Client: My target is a cadmium resistance regulatory protein from Bacillota: MDVLDKADITCDQTLVETDKVIKVSDFLDKPNIKKYFYALSKISDEKKLKIVFSLIAQESLCVCDIAYILDCSIATASHHLRKLYDENILGREKRGKMAYYFIKDDDLKELFAQLNK

My starting antibody Fv, numbered sequentially along each chain, is: VH: DVQLQESGPSLVKPSQTLSLTCSVTGDSVANEDWSWIRKFPGNRLEYMGYVLIDGSTGYNPSLKSRISITRDTSKNQYYLDLNSVTTEDTATYYCANDPLDYWGQGTLVTVSA VL: DIVLTQSPATLSVTPGNSVSLSCRASQSIKIDLHWYQQKSHESPRLLIKYKNRLQSGIPSRFSGSGSGTDFTLSINSVETEDFGMYFCQQDYNGKYTFGGGTKLEIK

Co-folded model of the target and the binder:
Amino acid sequence: MDVLDKADITCDQTLVETDKVIKVSDFLDKPNIKKYFYALSKISDEKKLKIVFSLIAQESLCVCDIAYILDCSIATASHHLRKLYDENILGREKRGKMAYYFIKDDDLKELFAQLNK
Amino acid sequence: DVQLQESGPSLVKPSQTLSLTCSVTGDSVANEDWSWIRKFPGNRLEYMGYVLIDGSTGYNPSLKSRISITRDTSKNQYYLDLNSVTTEDTATYYCANDPLDYWGQGTLVTVSA
Amino acid sequence: DIVLTQSPATLSVTPGNSVSLSCRASQSIKIDLHWYQQKSHESPRLLIKYKNRLQSGIPSRFSGSGSGTDFTLSINSVETEDFGMYFCQQDYNGKYTFGGGTKLEIK
């Protein structure tokens, strides 16, 4: 246990580096940064993240593929996929009896394009 | 091949509940998300709502207090109930999968005293 | 609600000629625009998803273009089986709306 009690540390104005706070606040207010935050906040849960990363690795996957990858029921996979569809992250189309999903969110595509470098 | 067939009354009186059935053949109703759409006189189409594989539903806000979509996997059917109808609910009603890749033939429902 | 305005309301064409059908959205829907055909006494038939993704079994004479607010369905060399109603549909933010339709008829 550290010798100092963390509960006694407070953040009053004498401890705040105002120039850093302003710079960070300005950065967070940039329109492209706000777009990435919004897009990433839509996929913040572990199941959604795994789906999106799976669709970065493979351009399209059916609901059965996703259920197998997530080790869950088709109903559970379908629930997460529908949430991502409603939030405009994924598109979907029927091929035979199976629905196939793909990433259509341009902000996420742009952000994750850097991962292949 | 998956086929959808709407059935139910062709005439309903104002203030009553409109109840329609969609019979699904060629696939299990449990394997897909399903929806209802209606077409008013004059060709205006309105999406009414859906039921998902997990049984959850979503409804057009304009209908939210009056609409219910349910399913029965043992009969391979899903249903539309629209409460408190008026003559403005006169339309051709279609069942379809969600997101509307294939549709039923439609059934005309007239709301008249 | 996102309003889709289709024009023209009626389009008369001689078979063999090419046509373009317009769908305009009241706000940007990015790529979330889909096209349907409906002939008399038939079910609507999906032609194109996400502005330009031609569906399986749809002839290659059909194509889609546009983005944002302005979308076009093109039919190259119209055939007699192509006459009927055409609807656009959007699903941006999960709330589906439809255009008023364009009737394609023989000249």

What is the site like?

Consultant: It spans helices, strands and loops, and is rich in basic residues. Heavy-chain carboxylates meet target Arg82, Arg92 and Lys94, while the light chain reaches target Tyr85, Asn88, Glu93, Phe102 and Lys104. All structures and binding effects here come from computation, not measurement.

Client: Is a design stronger or weaker with aspartate in place of heavy-chain Glu32, lysine in place of heavy-chain Tyr50 and serine in place of light-chain Tyr50?

Consultant: Weaker, the predictions say. Originally, Glu32 pairs with target Lys94, heavy-chain Tyr50 rests against target Arg82, and light-chain Tyr50 covers target Gly91 and Phe102 while hydrogen-bonding to the Arg92 backbone. The variant has no reliable placement, so the cause stays unclear.

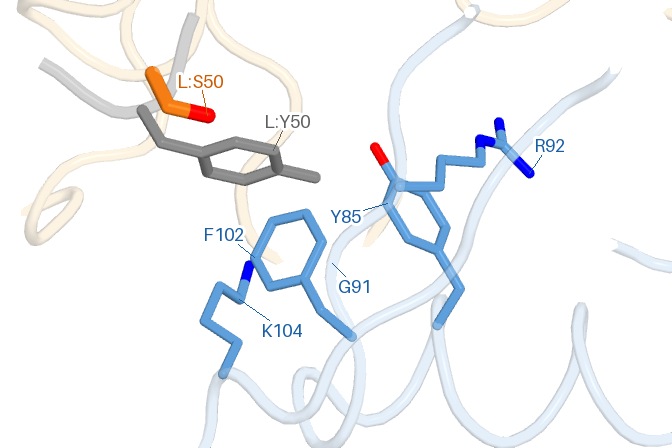
Serine (orange) in place of light-chain Tyr50 (gray), with target residues including Gly91, Arg92 and Phe102 in blue. In every panel, a dashed line is a polar contact in that particular model; the discussion ignores those that don't recur across predictions.

Client: Is it worth pursuing tyrosine in place of heavy-chain Asp101, with light-chain alanine in place of Tyr50 and leucine in place of Asn93?

Consultant: No, predicted binding is worse, so the start remains the running best. Asp101 lies against target Lys94, and Asn93 hydrogen-bonds to target Asn88. Again the placement is uncertain. Both designs remove the light-chain Tyr50 ring, but neither isolates it.

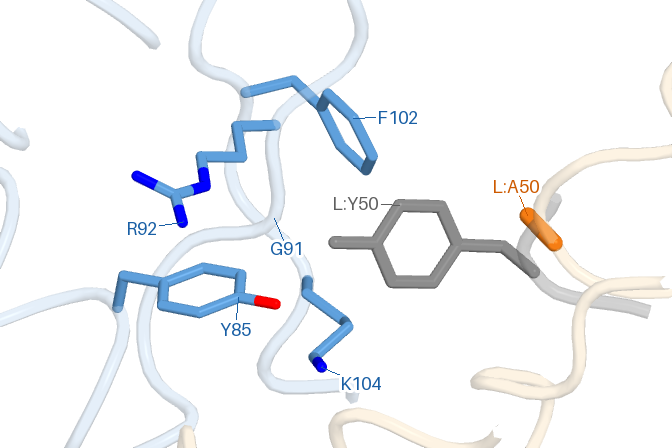
Alanine in place of light-chain Tyr50, near target Gly91, Arg92 and Phe102.

Client: Does alanine in place of heavy-chain Leu52 cost us anything?

Consultant: No, it gains predicted binding and becomes the running best. This CDR-H2 position gives up its contact with target Arg82, which now forms a salt bridge with heavy-chain Asp33. Trimming the leucine may let the arginine reach a charged partner.

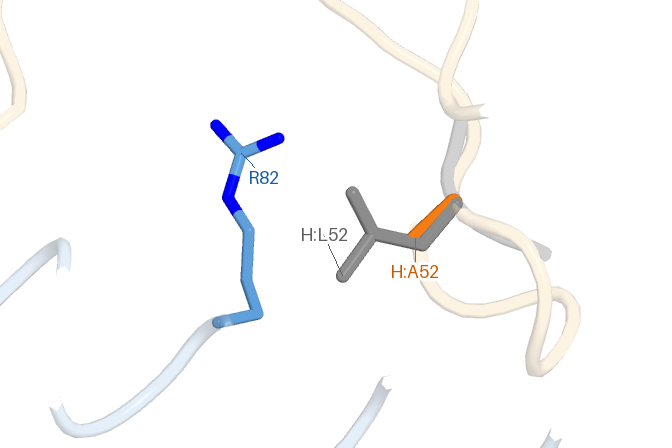
Alanine in place of heavy-chain Leu52, beside target Arg82.

Client: Would glutamine in place of heavy-chain Asp33 make a stronger or weaker candidate?

Consultant: Far weaker, by prediction. This CDR-H1 aspartate bridges target Arg82 and Arg92, and the variant cannot be placed with confidence. Glutamine can hydrogen-bond but is neutral, so the missing charge is the likely cause.

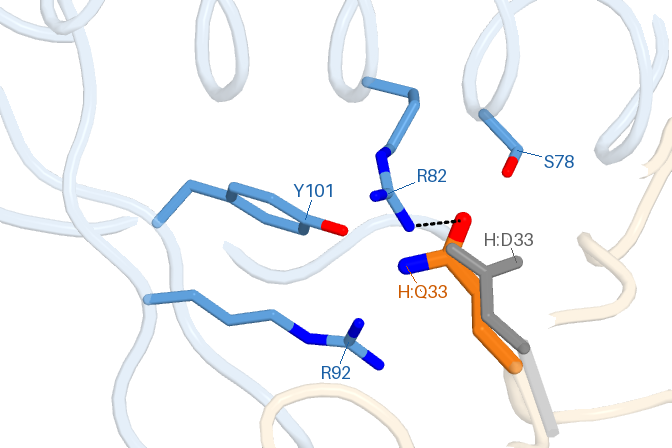
Glutamine in place of heavy-chain Asp33, near target Arg82 and Arg92.

Client: Is serine in place of heavy-chain Asp98 worth pursuing?

Consultant: No, it is expected to bind worse. From CDR-H3, Asp98 also pairs with target Arg82 and Arg92, whereas serine only grazes Arg92. A new hydrogen bond from heavy-chain Tyr102 to target Lys94 apparently cannot compensate.

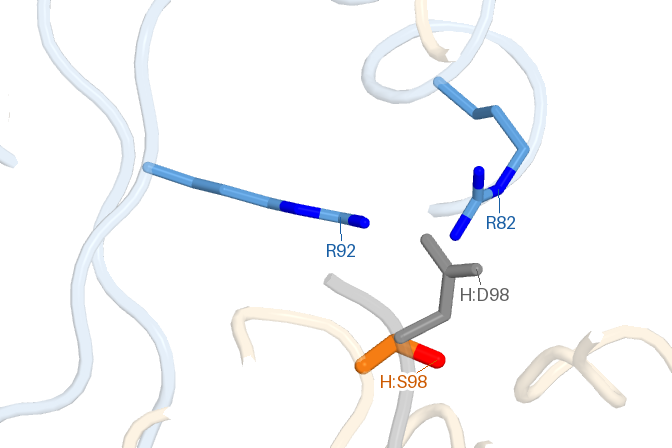
Serine in place of heavy-chain Asp98, with target Arg82 and Arg92.

Client: Do we lose anything with tyrosine in place of heavy-chain Pro99 and serine in place of light-chain Asp32?

Consultant: No, modelled binding improves, and both carry forward. Proline contacts only target Arg92; tyrosine extends across target Arg92, Glu93, Lys94 and Ala99 and hydrogen-bonds to target Tyr101. Serine trades a salt bridge with target Lys104 for a hydrogen bond. Light-chain Tyr96 gains a hydrogen bond to target Arg92 as light-chain Lys49 loses its own. The ring's broader coverage plausibly helps, though neither substitution appears alone.

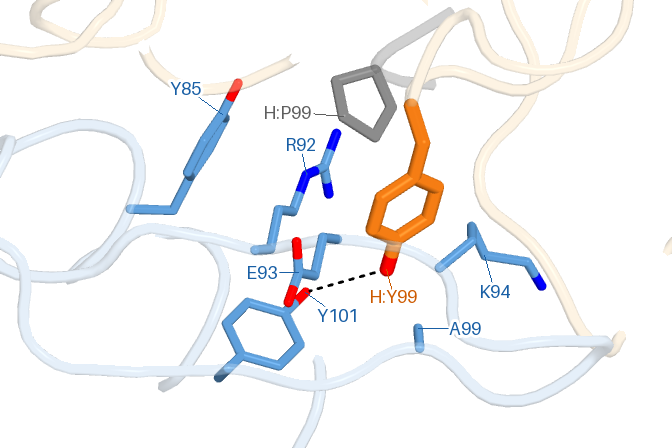
Tyrosine in place of heavy-chain Pro99, among target Arg92, Glu93, Lys94, Ala99 and Tyr101.

Client: Stronger or weaker with threonine in place of light-chain Asp91?

Consultant: Much weaker, as computed. This CDR-L3 aspartate nestles against target Tyr85 and hydrogen-bonds to it; threonine hardly reaches it. Heavy-chain Tyr99 also loses target Ala99 and Tyr101, despite new hydrogen bonds elsewhere. Asp91 may help seat both chains.

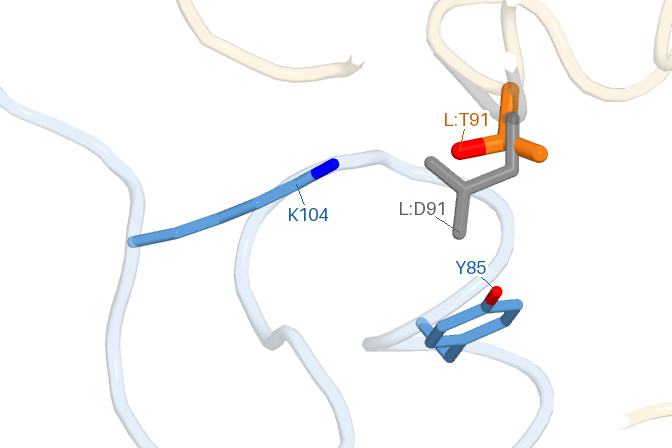
Threonine in place of light-chain Asp91, near target Tyr85 and Lys104.

Client: Should we pursue heavy-chain phenylalanine in place of Tyr99 and glutamate in place of Asp101, with lysine in place of light-chain Arg53?

Consultant: Not for binding; the prediction is about unchanged, and the running best stays. Phenylalanine keeps the ring's packing, glutamate still meets target Lys94, and lysine still pairs with target Glu93. The hydrogen bond to target Tyr101 and Arg53's contact with target Phe102 disappear, so both seem dispensable in this combination.

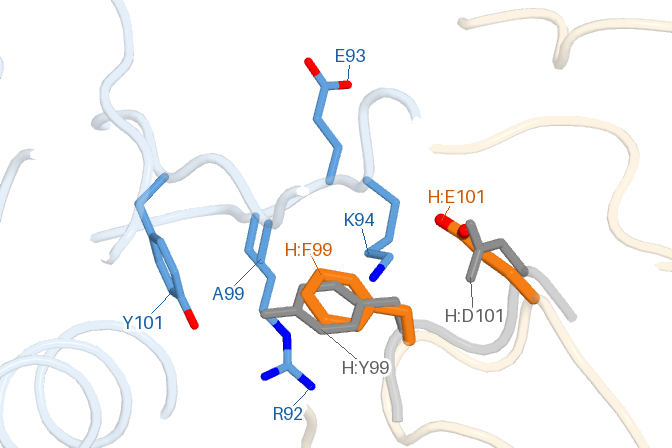
Heavy-chain phenylalanine in place of Tyr99 and glutamate in place of Asp101, near target Arg92, Lys94 and Tyr101.

Client: Is there a cost to heavy-chain leucine in place of Asn31 and aspartate in place of Glu32, plus tryptophan in place of light-chain Tyr92?

Consultant: No, predicted binding rises, making this the running best. Leucine brushes target Ile74, where asparagine has no steady partner. Aspartate keeps the salt bridge to target Lys94, and tryptophan, like tyrosine, leans on target Asn88. Elsewhere, heavy-chain Val2, Ile53 and Tyr102 pick up target Lys97, Ile74 and Gly96, respectively. No single substitution can take the credit.

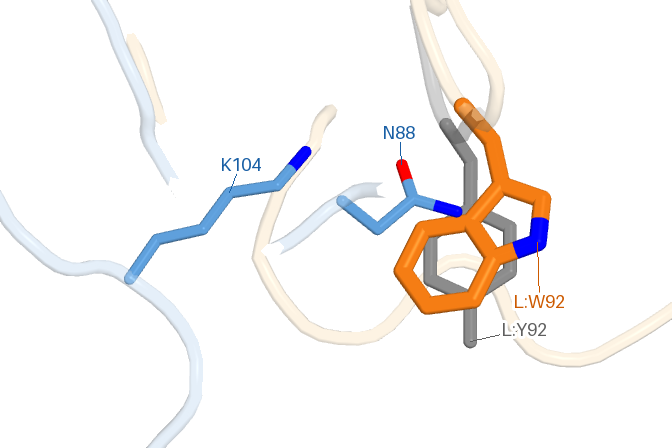
Tryptophan in place of light-chain Tyr92, with target Asn88 and Lys104.

Client: Within the heavy chain, would leucine in place of Asp33, glutamate in place of Tyr50 and arginine in place of Tyr102 strengthen or weaken binding?

Consultant: Weaken it greatly, by prediction. Leucine touches target Arg82 but forfeits the salt bridges to it and Arg92. Glutamate turns tyrosine's packing against Arg82 into a salt bridge, while the new arginine loses the hydrogen bond to target Gly96. An acid at position 50 seems not to make up for these losses.

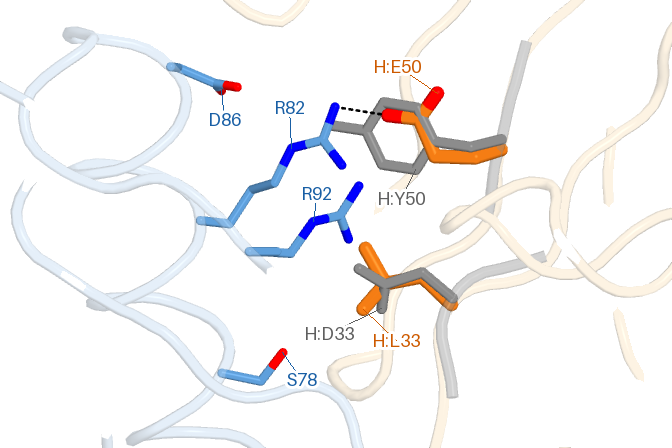
Heavy-chain leucine in place of Asp33 and glutamate in place of Tyr50, near target Arg82, Asp86 and Arg92.

Client: Is glutamate in place of heavy-chain Asp33 worth pursuing, with proline in place of light-chain Gly94?

Consultant: Not for binding, which computes as about the same, so neither is kept. Glutamate preserves the bridges to target Arg82 and Arg92, suggesting that charge matters more than length here. Proline makes firmer contact with target Asp86, while hydrogen bonding to target Asn88 shifts from light-chain Asn93 to the neighbouring Trp92 backbone.

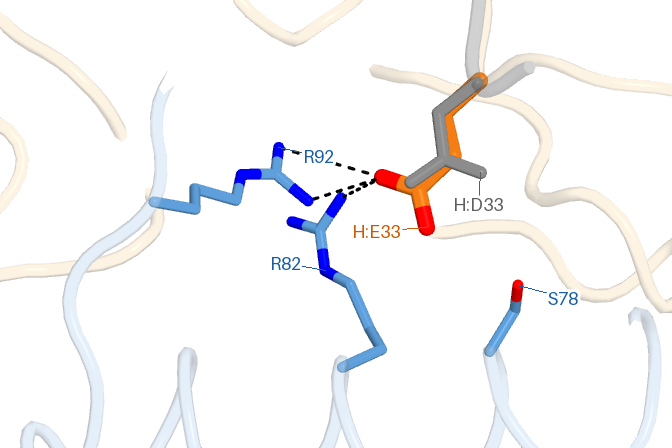
Glutamate in place of heavy-chain Asp33, with target Ser78, Arg82 and Arg92.

Client: Does glutamate in place of heavy-chain Asp98 cost anything, alongside light-chain histidine in place of Lys30 and phenylalanine in place of Arg53?

Consultant: Yes, much predicted binding is lost. Glutamate still pairs with target Arg82 and Arg92, but the backbone hydrogen bond to Arg92 goes. Histidine removes a positive charge near target Lys35, yet phenylalanine abandons target Glu93 and Phe102. Losing the Glu93 salt bridge may contribute, though the effects cannot be separated.

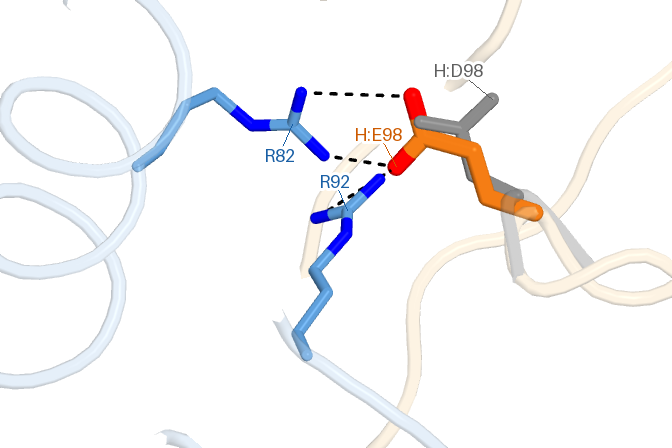
Glutamate in place of heavy-chain Asp98, beside target Arg82 and Arg92.

Client: Is the design stronger or weaker with tryptophan in place of heavy-chain Tyr99, plus light-chain valine in place of Tyr50 and glycine in place of Asp91?

Consultant: Far weaker in the predictions, with no dependable bound arrangement. The light chain loses the ring over target Gly91 and Phe102 and the carboxylate at target Tyr85. Those losses could suffice, so whether tryptophan fits remains open.

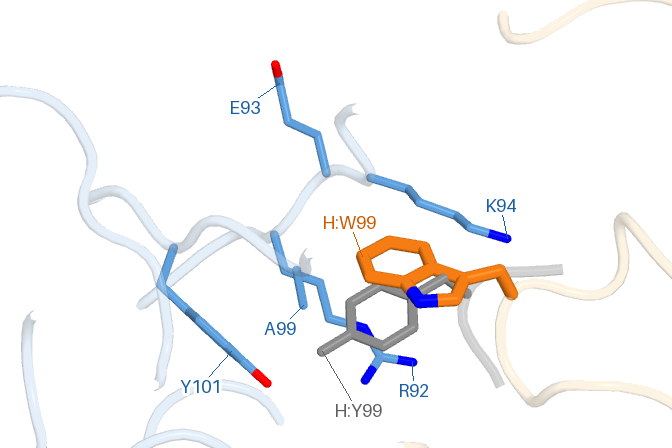
Tryptophan in place of heavy-chain Tyr99, near target Arg92, Lys94 and Ala99.

Client: Should we pursue heavy-chain serine in place of Asp33 and aspartate in place of Tyr99, with valine in place of light-chain Ile31?

Consultant: No, modelled binding is worse. Serine offers target Arg82 only a hydrogen bond. The new aspartate pairs with target Arg92 but lacks the ring's packing against target Lys94 and Ala99, and valine loses a faint contact with target Lys104. Relocating the acid again seems a poor trade.

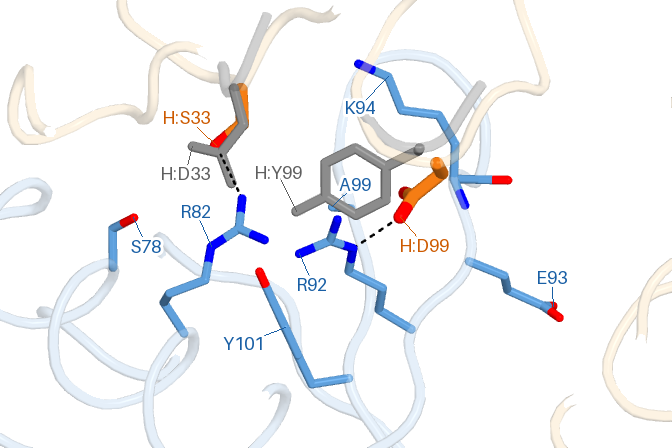
Heavy-chain aspartate in place of Tyr99 and serine in place of Asp33, among target Arg82, Arg92, Lys94 and Ala99.

Client: Does leucine in place of heavy-chain Asp32 cost us binding?

Consultant: No, a gain is predicted, and it becomes the running best. Leucine gives up the salt bridge to target Lys94 and instead lies against that lysine and target Met98 and Ala99. Heavy-chain Asp27 takes over the bridge, and heavy-chain Ile53 reaches target Val63, although heavy-chain Asp54 loses its hydrogen bond to target His79. The loop probably benefits from burying nonpolar surface while the lysine stays paired.

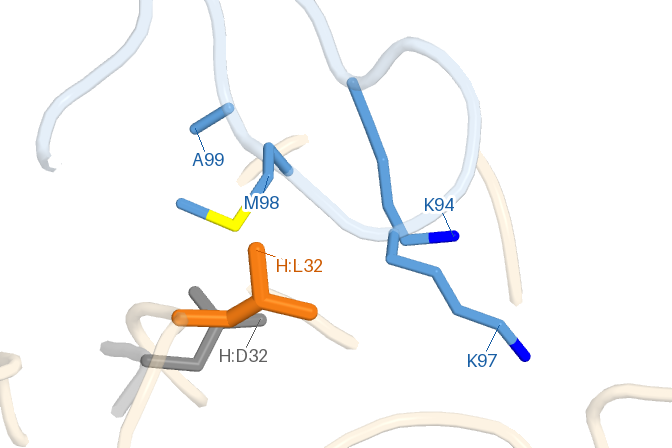
Leucine in place of heavy-chain Asp32, with target Lys94, Met98 and Ala99.

Client: Stronger or weaker with valine in place of heavy-chain Leu32 and histidine in place of light-chain Arg53?

Consultant: Far weaker, as modelled. The shorter valine retains target Lys94 but misses Met98 and Ala99. Histidine reduces the salt bridge with target Glu93 to a hydrogen bond and leaves target Phe102. Either or both could be responsible.

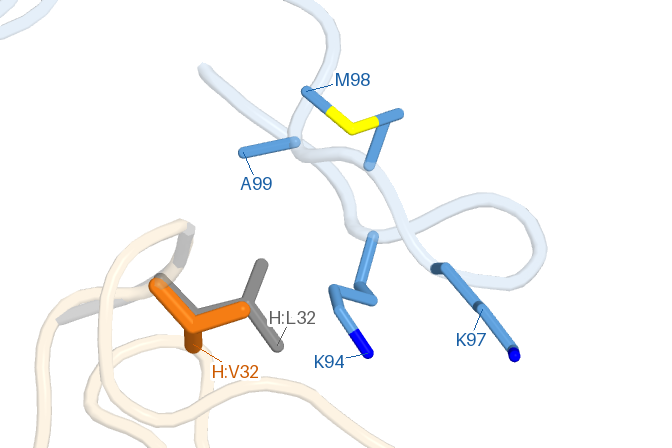
Valine in place of heavy-chain Leu32, with target Lys94, Met98 and Ala99.

Client: Which design comes out best overall?

Consultant: The one carrying heavy-chain Leu31, Leu32, Ala52 and Tyr99 with light-chain Ser32 and Trp92: VH: DVQLQESGPSLVKPSQTLSLTCSVTGDSVALLDWSWIRKFPGNRLEYMGYVAIDGSTGYNPSLKSRISITRDTSKNQYYLDLNSVTTEDTATYYCANDYLDYWGQGTLVTVSA VL: DIVLTQSPATLSVTPGNSVSLSCRASQSIKISLHWYQQKSHESPRLLIKYKNRLQSGIPSRFSGSGSGTDFTLSINSVETEDFGMYFCQQDWNGKYTFGGGTKLEIK

It is predicted to bind far better than the start, with a confidently modelled interface.

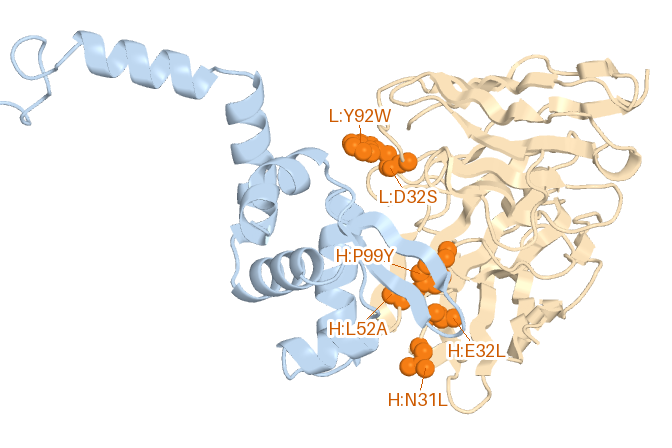
The whole final complex, with the target pale blue, the binder pale orange and side chains that differ from the start as orange spheres.

Client: So what does this target want from a binder?

Consultant: The predictions favor carboxylates at heavy-chain 33 and 98, facing target Arg82 and Arg92, and aspartate at light-chain 91 for target Tyr85. They also favor a small residue at heavy-chain 52 and leucine at heavy-chain 32, with an acid nearby for target Lys94. Single substitutions support the choices at those five positions.

Less certainly, combined substitutions point to tyrosine or phenylalanine at heavy-chain 99 to cover the target's strands, tyrosine at light-chain 50, and arginine or lysine at light-chain 53 for target Glu93. The predictions argue against neutralizing or relocating the acids that face the target's arginines, stripping away those rings, or shortening heavy-chain Leu32.